Designing an antibody against a Paracoccus anti-sigma factor antagonist

This site on the Paracoccus anti-sigma factor antagonist posed two chemical problems at once. One part was a leucine-rich strand beside a helix, offering greasy side chains and backbone hydrogen bonds. The other was a polar tail with neighboring positive charges. An antibody Fv had to accommodate both. The structures and binding effects described here are a prediction model's educated guesses, and none was measured.

Target sequence: MQLTLLLQPDGLTIRVDEKRLDAAIATAFKDRVRGLIARGGPHVTLDLGGVEFMDSSGLGAVIAIYKAMPPGRQLTLTGLTPNVERVFQLTRMHTVLTIRKTGDAPEPPGDPDPGQKRPEE

Starting Fv: VH: QVQLVQSGAEVKKPGSSVKVSCKASGGNFMDEDLSWVRQAPGQGLEWMGGIDLKKLKVNYAQKFQGRVTITADESTSTAYMELSSLRSEDTAVYYCAREDDEAEAFLFWGQGTLVTVSS VL: DIQMTQSPSSLSASVGDRVTITCRASQSVSKYLNWYQQKPGKAPKLLIYAISSLQSGVPSRFSGSGSGTDFTLTISSLQPEDFATYYCQQDQYYPETFGQGTKVEIK

HC and LC denote the antibody's heavy and light chains, each numbered sequentially from its first residue. At the start, HC CDR-H1, CDR-H2 and nearby framework lay against the target's L5 to P9 stretch and its helix residues L36 and R39. HC E99, HC E104, LC D91 and LC E96 formed salt bridges in the tail, around target K117 and R118. Each step was compared with the working design, the best one up to that point.

The first step, LC Q92K in CDR-L3, scored about level with the start. Lysine kept the backbone pairing with target K117 and R118 and added a salt bridge to target E120. However, glutamine's packing on R118 and its other hydrogen bonds disappeared, as did the bond from LC Y93 to E120. The gains and losses seemed to cancel, and glutamine stayed.

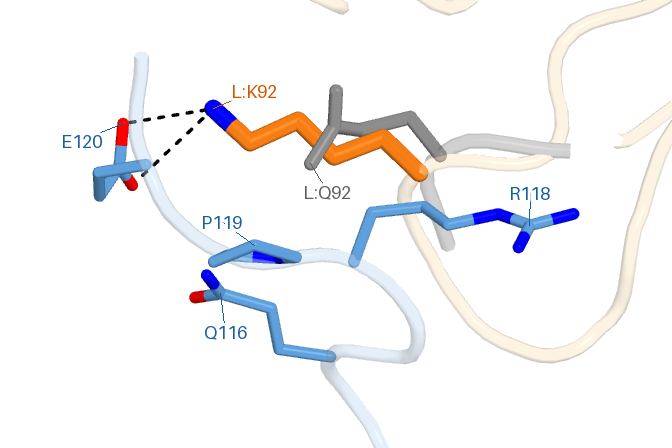
LC Q92K near target Q116, R118, P119 and E120, with the old side chain gray, the new one orange and target residues blue. These views use one predicted model apiece and draw its polar contacts as dashes; the text counts only contacts that most of the models share.

Next, HC K54R with LC D91E left the modelled interaction essentially unchanged. HC position 54 only grazed target R39 with either side chain. The longer acid at LC 91 reached both target K117 and R118, but it and HC E104 each lost a hydrogen bond to the R118 backbone. Neither replacement was kept.

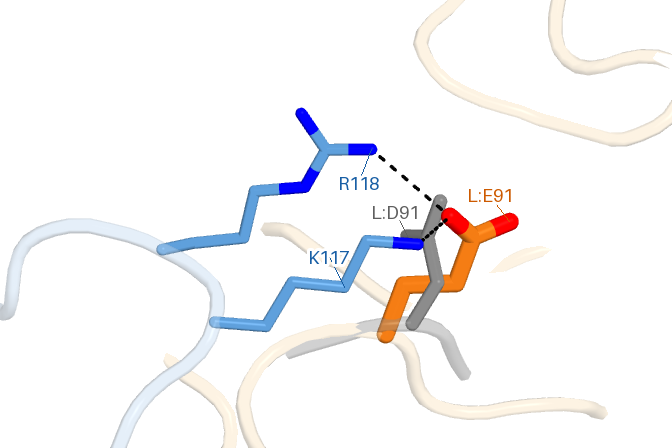
LC D91E beside target K117 and R118.

The combination of HC M30Q, HC E104D and LC S30Y was computed to be unfavorable and was dropped. HC M30 had rested on target R39, HC E104 had gripped target R118, and LC S30 had hardly met the target. The variant could not be placed reliably, so there were no new contacts to show which replacement was responsible.

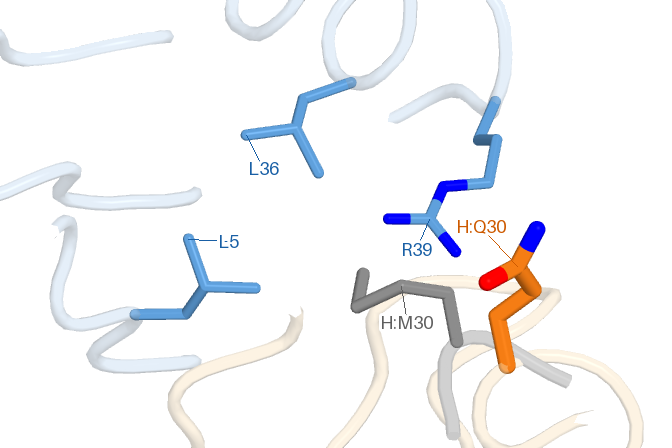
HC M30Q with target L5, L36 and R39.

HC M30F alone scored above the start and became the working design. Where this CDR-H1 methionine had touched target R39, phenylalanine lay against target L5 and L7. An aromatic ring suits such a leucine surface, which plausibly explains the gain. The pose shifted too: HC L56 picked up target L12 and HC T69 reached target P9, while HC D31 lost its salt bridge to R39.

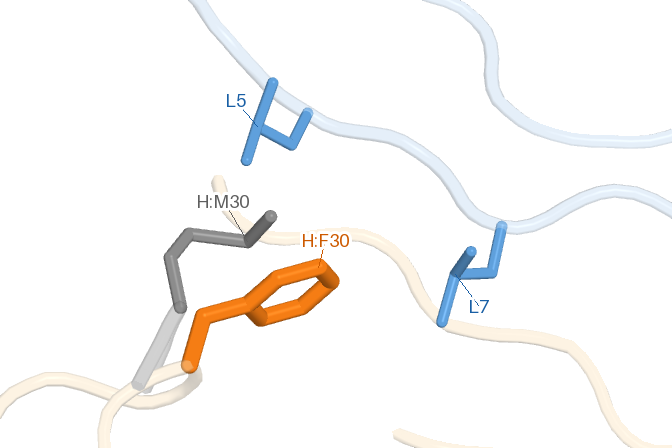
HC M30F by target L5 and L7, with the old binder laid onto the new pose.

Three CDR-H2 replacements, HC K54Y, K55E and V58R, together made little computed difference. Tyrosine settled against target R39, and arginine, where valine had no stable partner, reached target L7 and the Q8 backbone. Meanwhile, HC position 55 lost its backbone bond to target G41, and HC L53 lost its bond to R39. The working design stood.

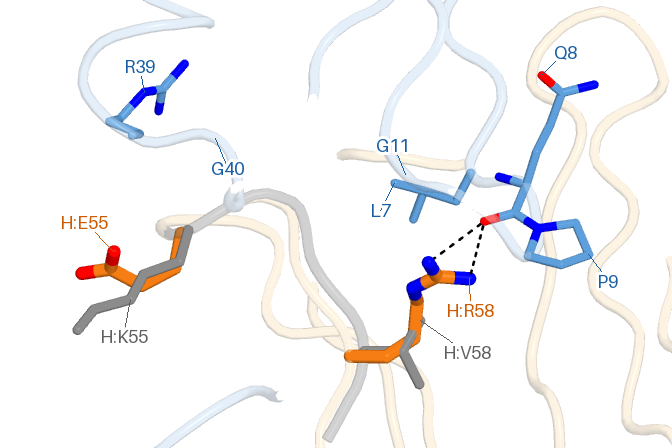
HC V58R and K55E among target L7, Q8, P9, R39 and G40.

The next step combined HC L53V, LC Y32M and LC Y94F, and the modelled interaction got stronger. All three were carried forward, although the contacts offered little explanation. Valine kept the backbone hydrogen bond to target R39, and methionine lay on target R118 as tyrosine had. Phenylalanine retained target P114, G115 and K117 as partners but let go of Q116. No single replacement could be credited.

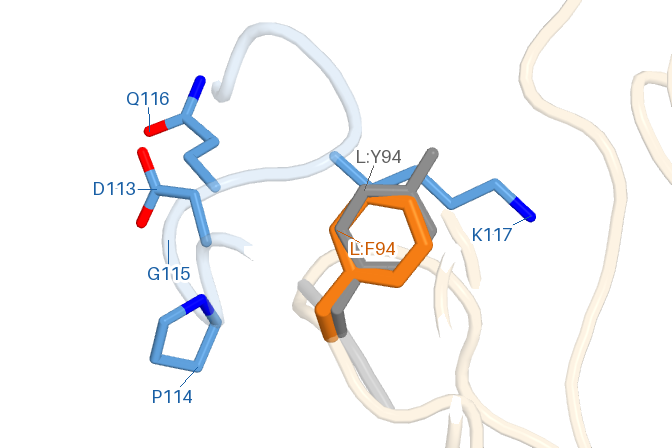
LC Y94F along target D113 to K117.

HC K55E with HC E104Y was expected neither to help nor to hurt, and was not kept. Glutamate 55 made a backbone bond with target G41, which lysine had only brushed. In CDR-H3, tyrosine still packed on target R118 but could not form the salt bridge. LC D91 gained one to target K117, perhaps compensating.

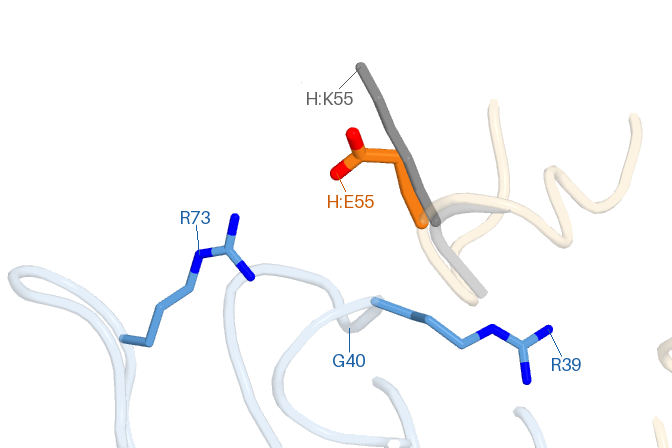
HC K55E near target R39, G40 and R73.

HC E99Q, also in CDR-H3, likewise scored about even. Salt bridges to target K117 and R118 gave way to a hydrogen bond with R118, while new ones appeared from HC K55 to target D113 and from LC K31 to target E121. With several acids around the tail, this one seemed individually dispensable. The working design kept glutamate.

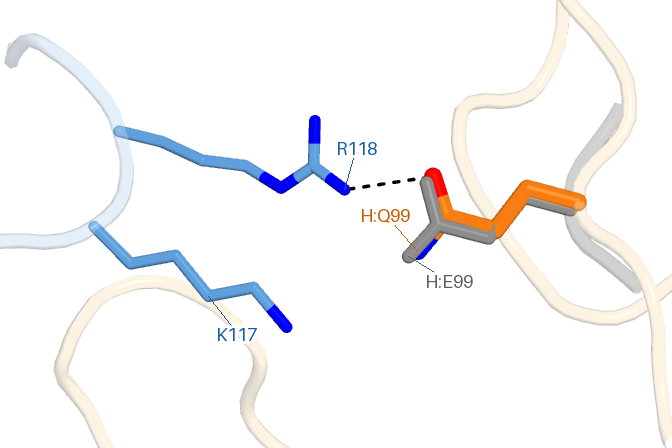
HC E99Q facing target K117 and R118.

Pairing HC D33W with HC L56H was computed to be strongly unfavorable. Aspartate 33 had sat at the fringe of target K117, while leucine 56 had packed against target L12 and R39. No trustworthy pose emerged. Tryptophan's bulk or histidine's polarity could have been the cause, and both were discarded.

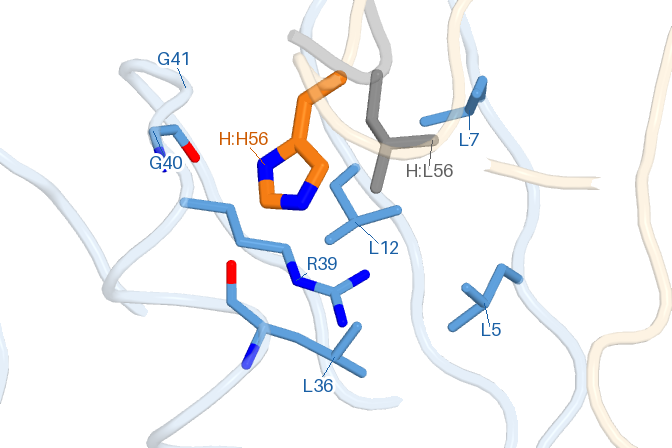
HC L56H amid target L5, L7, L12, L36 and R39.

HC L56Q by itself was expected to reduce affinity sharply, so leucine stayed. Glutamine still touched target L12 and formed hydrogen bonds to target R73 and the L36 backbone. But the packing on target R39 vanished, and HC F30 and HC E74 lost contacts with target L5. The likely lesson was that new hydrogen bonds could not repay the cost of putting a polar amide among leucines.

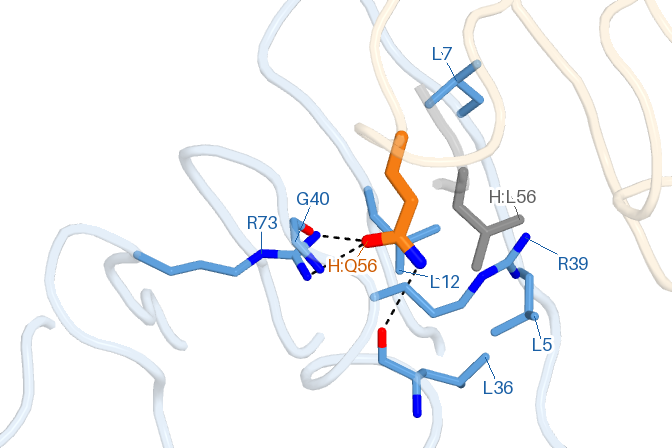
HC L56Q with target L5, L7, L12, L36, R39 and R73.

Restoring two original residues, through HC V53L and LC F94Y, scored below the working design and was rejected. The backbone bond to target R39 persisted, and tyrosine even added packing on target G115, so the contacts did not explain the decline. Because LC M32 remained, the result suggested that at least one of HC V53 and LC F94 had contributed to the earlier gain.

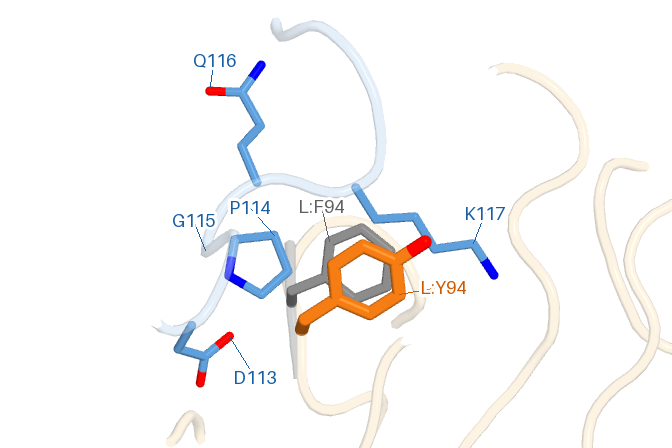
LC F94Y along target D113 to K117.

HC V53S with HC K57T was computed to be favorable, and this pair entered the working design. Serine preserved the backbone hydrogen bond to target R39. Threonine, like the lysine before it, only skimmed the target, now near L7, G41 and P42. In the tail, LC D91 gained a salt bridge to target K117 while several other contacts lapsed, leaving no obvious structural reason for the improvement.

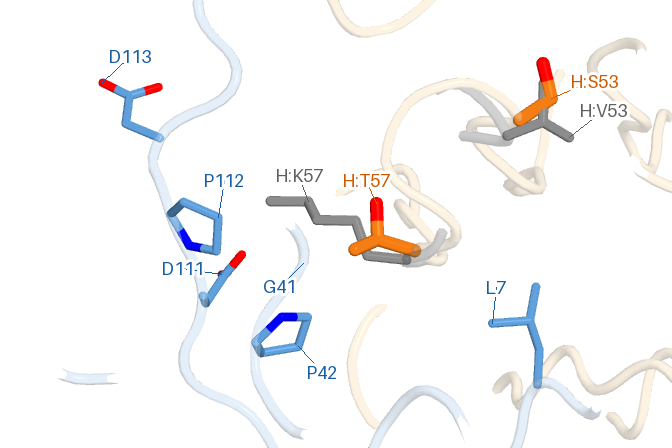
HC K57T and V53S near target L7, G41, P42 and D111 to D113.

Reversing one of that pair, HC T57K, produced no appreciable change in the modelled interaction. Lysine packed on target P42 and formed a salt bridge with target D111, and the recent changes at the tail were undone. That pointed to HC S53 as the likelier source of the preceding gain. With the same R39 bond available to leucine, valine and serine, a smaller side chain may simply have fitted better. Threonine 57 was retained.

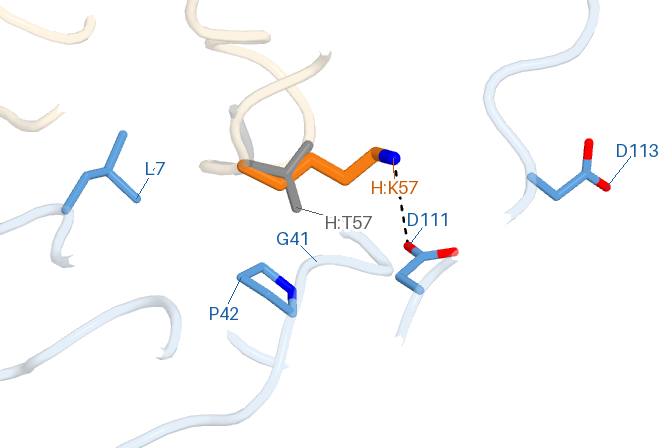
HC T57K with target L7, G41, P42, D111 and D113.

HC D33K, HC L56F and LC E96D together were expected to hurt and were not adopted. Lysine put a positive charge near target R118, where aspartate had made little contact. Phenylalanine added target L5 and L36 to leucine's partners, but HC S53 and K54 lost their backbone bonds to target R39. The shorter LC acid kept its salt bridge to target K117 without the packing. Repulsion, crowding or lost packing could each have contributed.

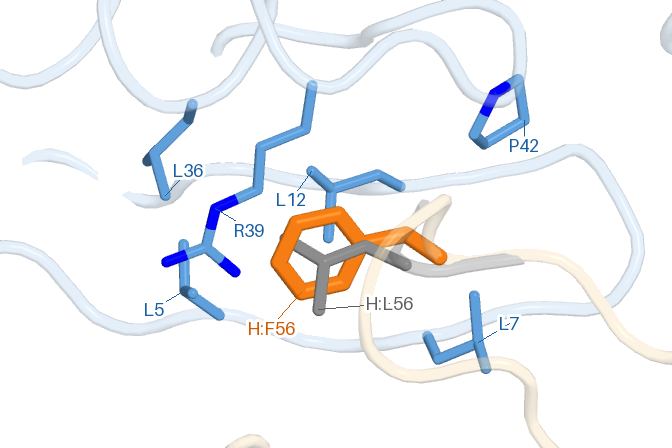
HC L56F among target L5, L7, L12, L36, R39 and P42.

The best design overall carried HC M30F, L53S and K57T with LC Y32M and Y94F. It scored far above the start, though its predicted interface was only moderately confident.

Final Fv: VH: QVQLVQSGAEVKKPGSSVKVSCKASGGNFFDEDLSWVRQAPGQGLEWMGGIDSKKLTVNYAQKFQGRVTITADESTSTAYMELSSLRSEDTAVYYCAREDDEAEAFLFWGQGTLVTVSS VL: DIQMTQSPSSLSASVGDRVTITCRASQSVSKMLNWYQQKPGKAPKLLIYAISSLQSGVPSRFSGSGSGTDFTLTISSLQPEDFATYYCQQDQYFPETFGQGTKVEIK

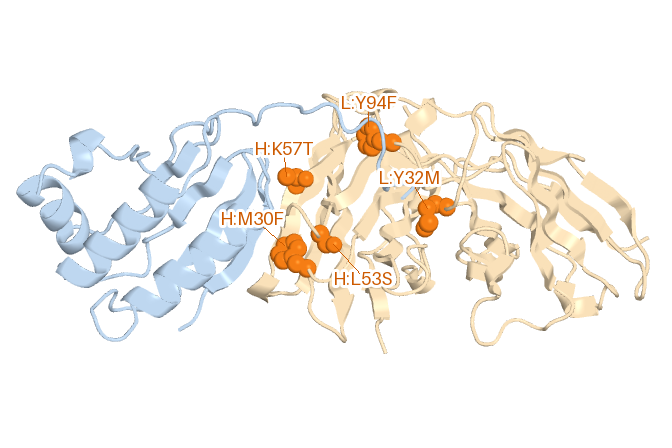
The final complex, with the target pale blue, the binder pale orange and side chains that differ from the start as orange spheres.

On the leucine-rich side of this target, the predictions favored hydrophobic packing: phenylalanine at HC 30 against target L5 and L7, and leucine at HC 56 against target L12 and R39. They preferred a small residue at HC 53, which joined HC K54 in backbone hydrogen bonding to R39. Framework residues HC A72 and E74 paired with the backbone of the target strand.

At the tail, the favored design surrounded target K117 and R118 with acids at HC 99, HC 104, LC 91 and LC 96, although neutralizing either HC acid was tolerated in the variants tried. LC Q92 supplied backbone pairing, with LC M32 on R118 and LC F94 on target P114. The clearest thing to avoid was a polar side chain at HC 56, with a more tentative warning against positive charge near R118. Extra salt bridges at the edges, such as those to target D111 or E120, brought no predicted benefit.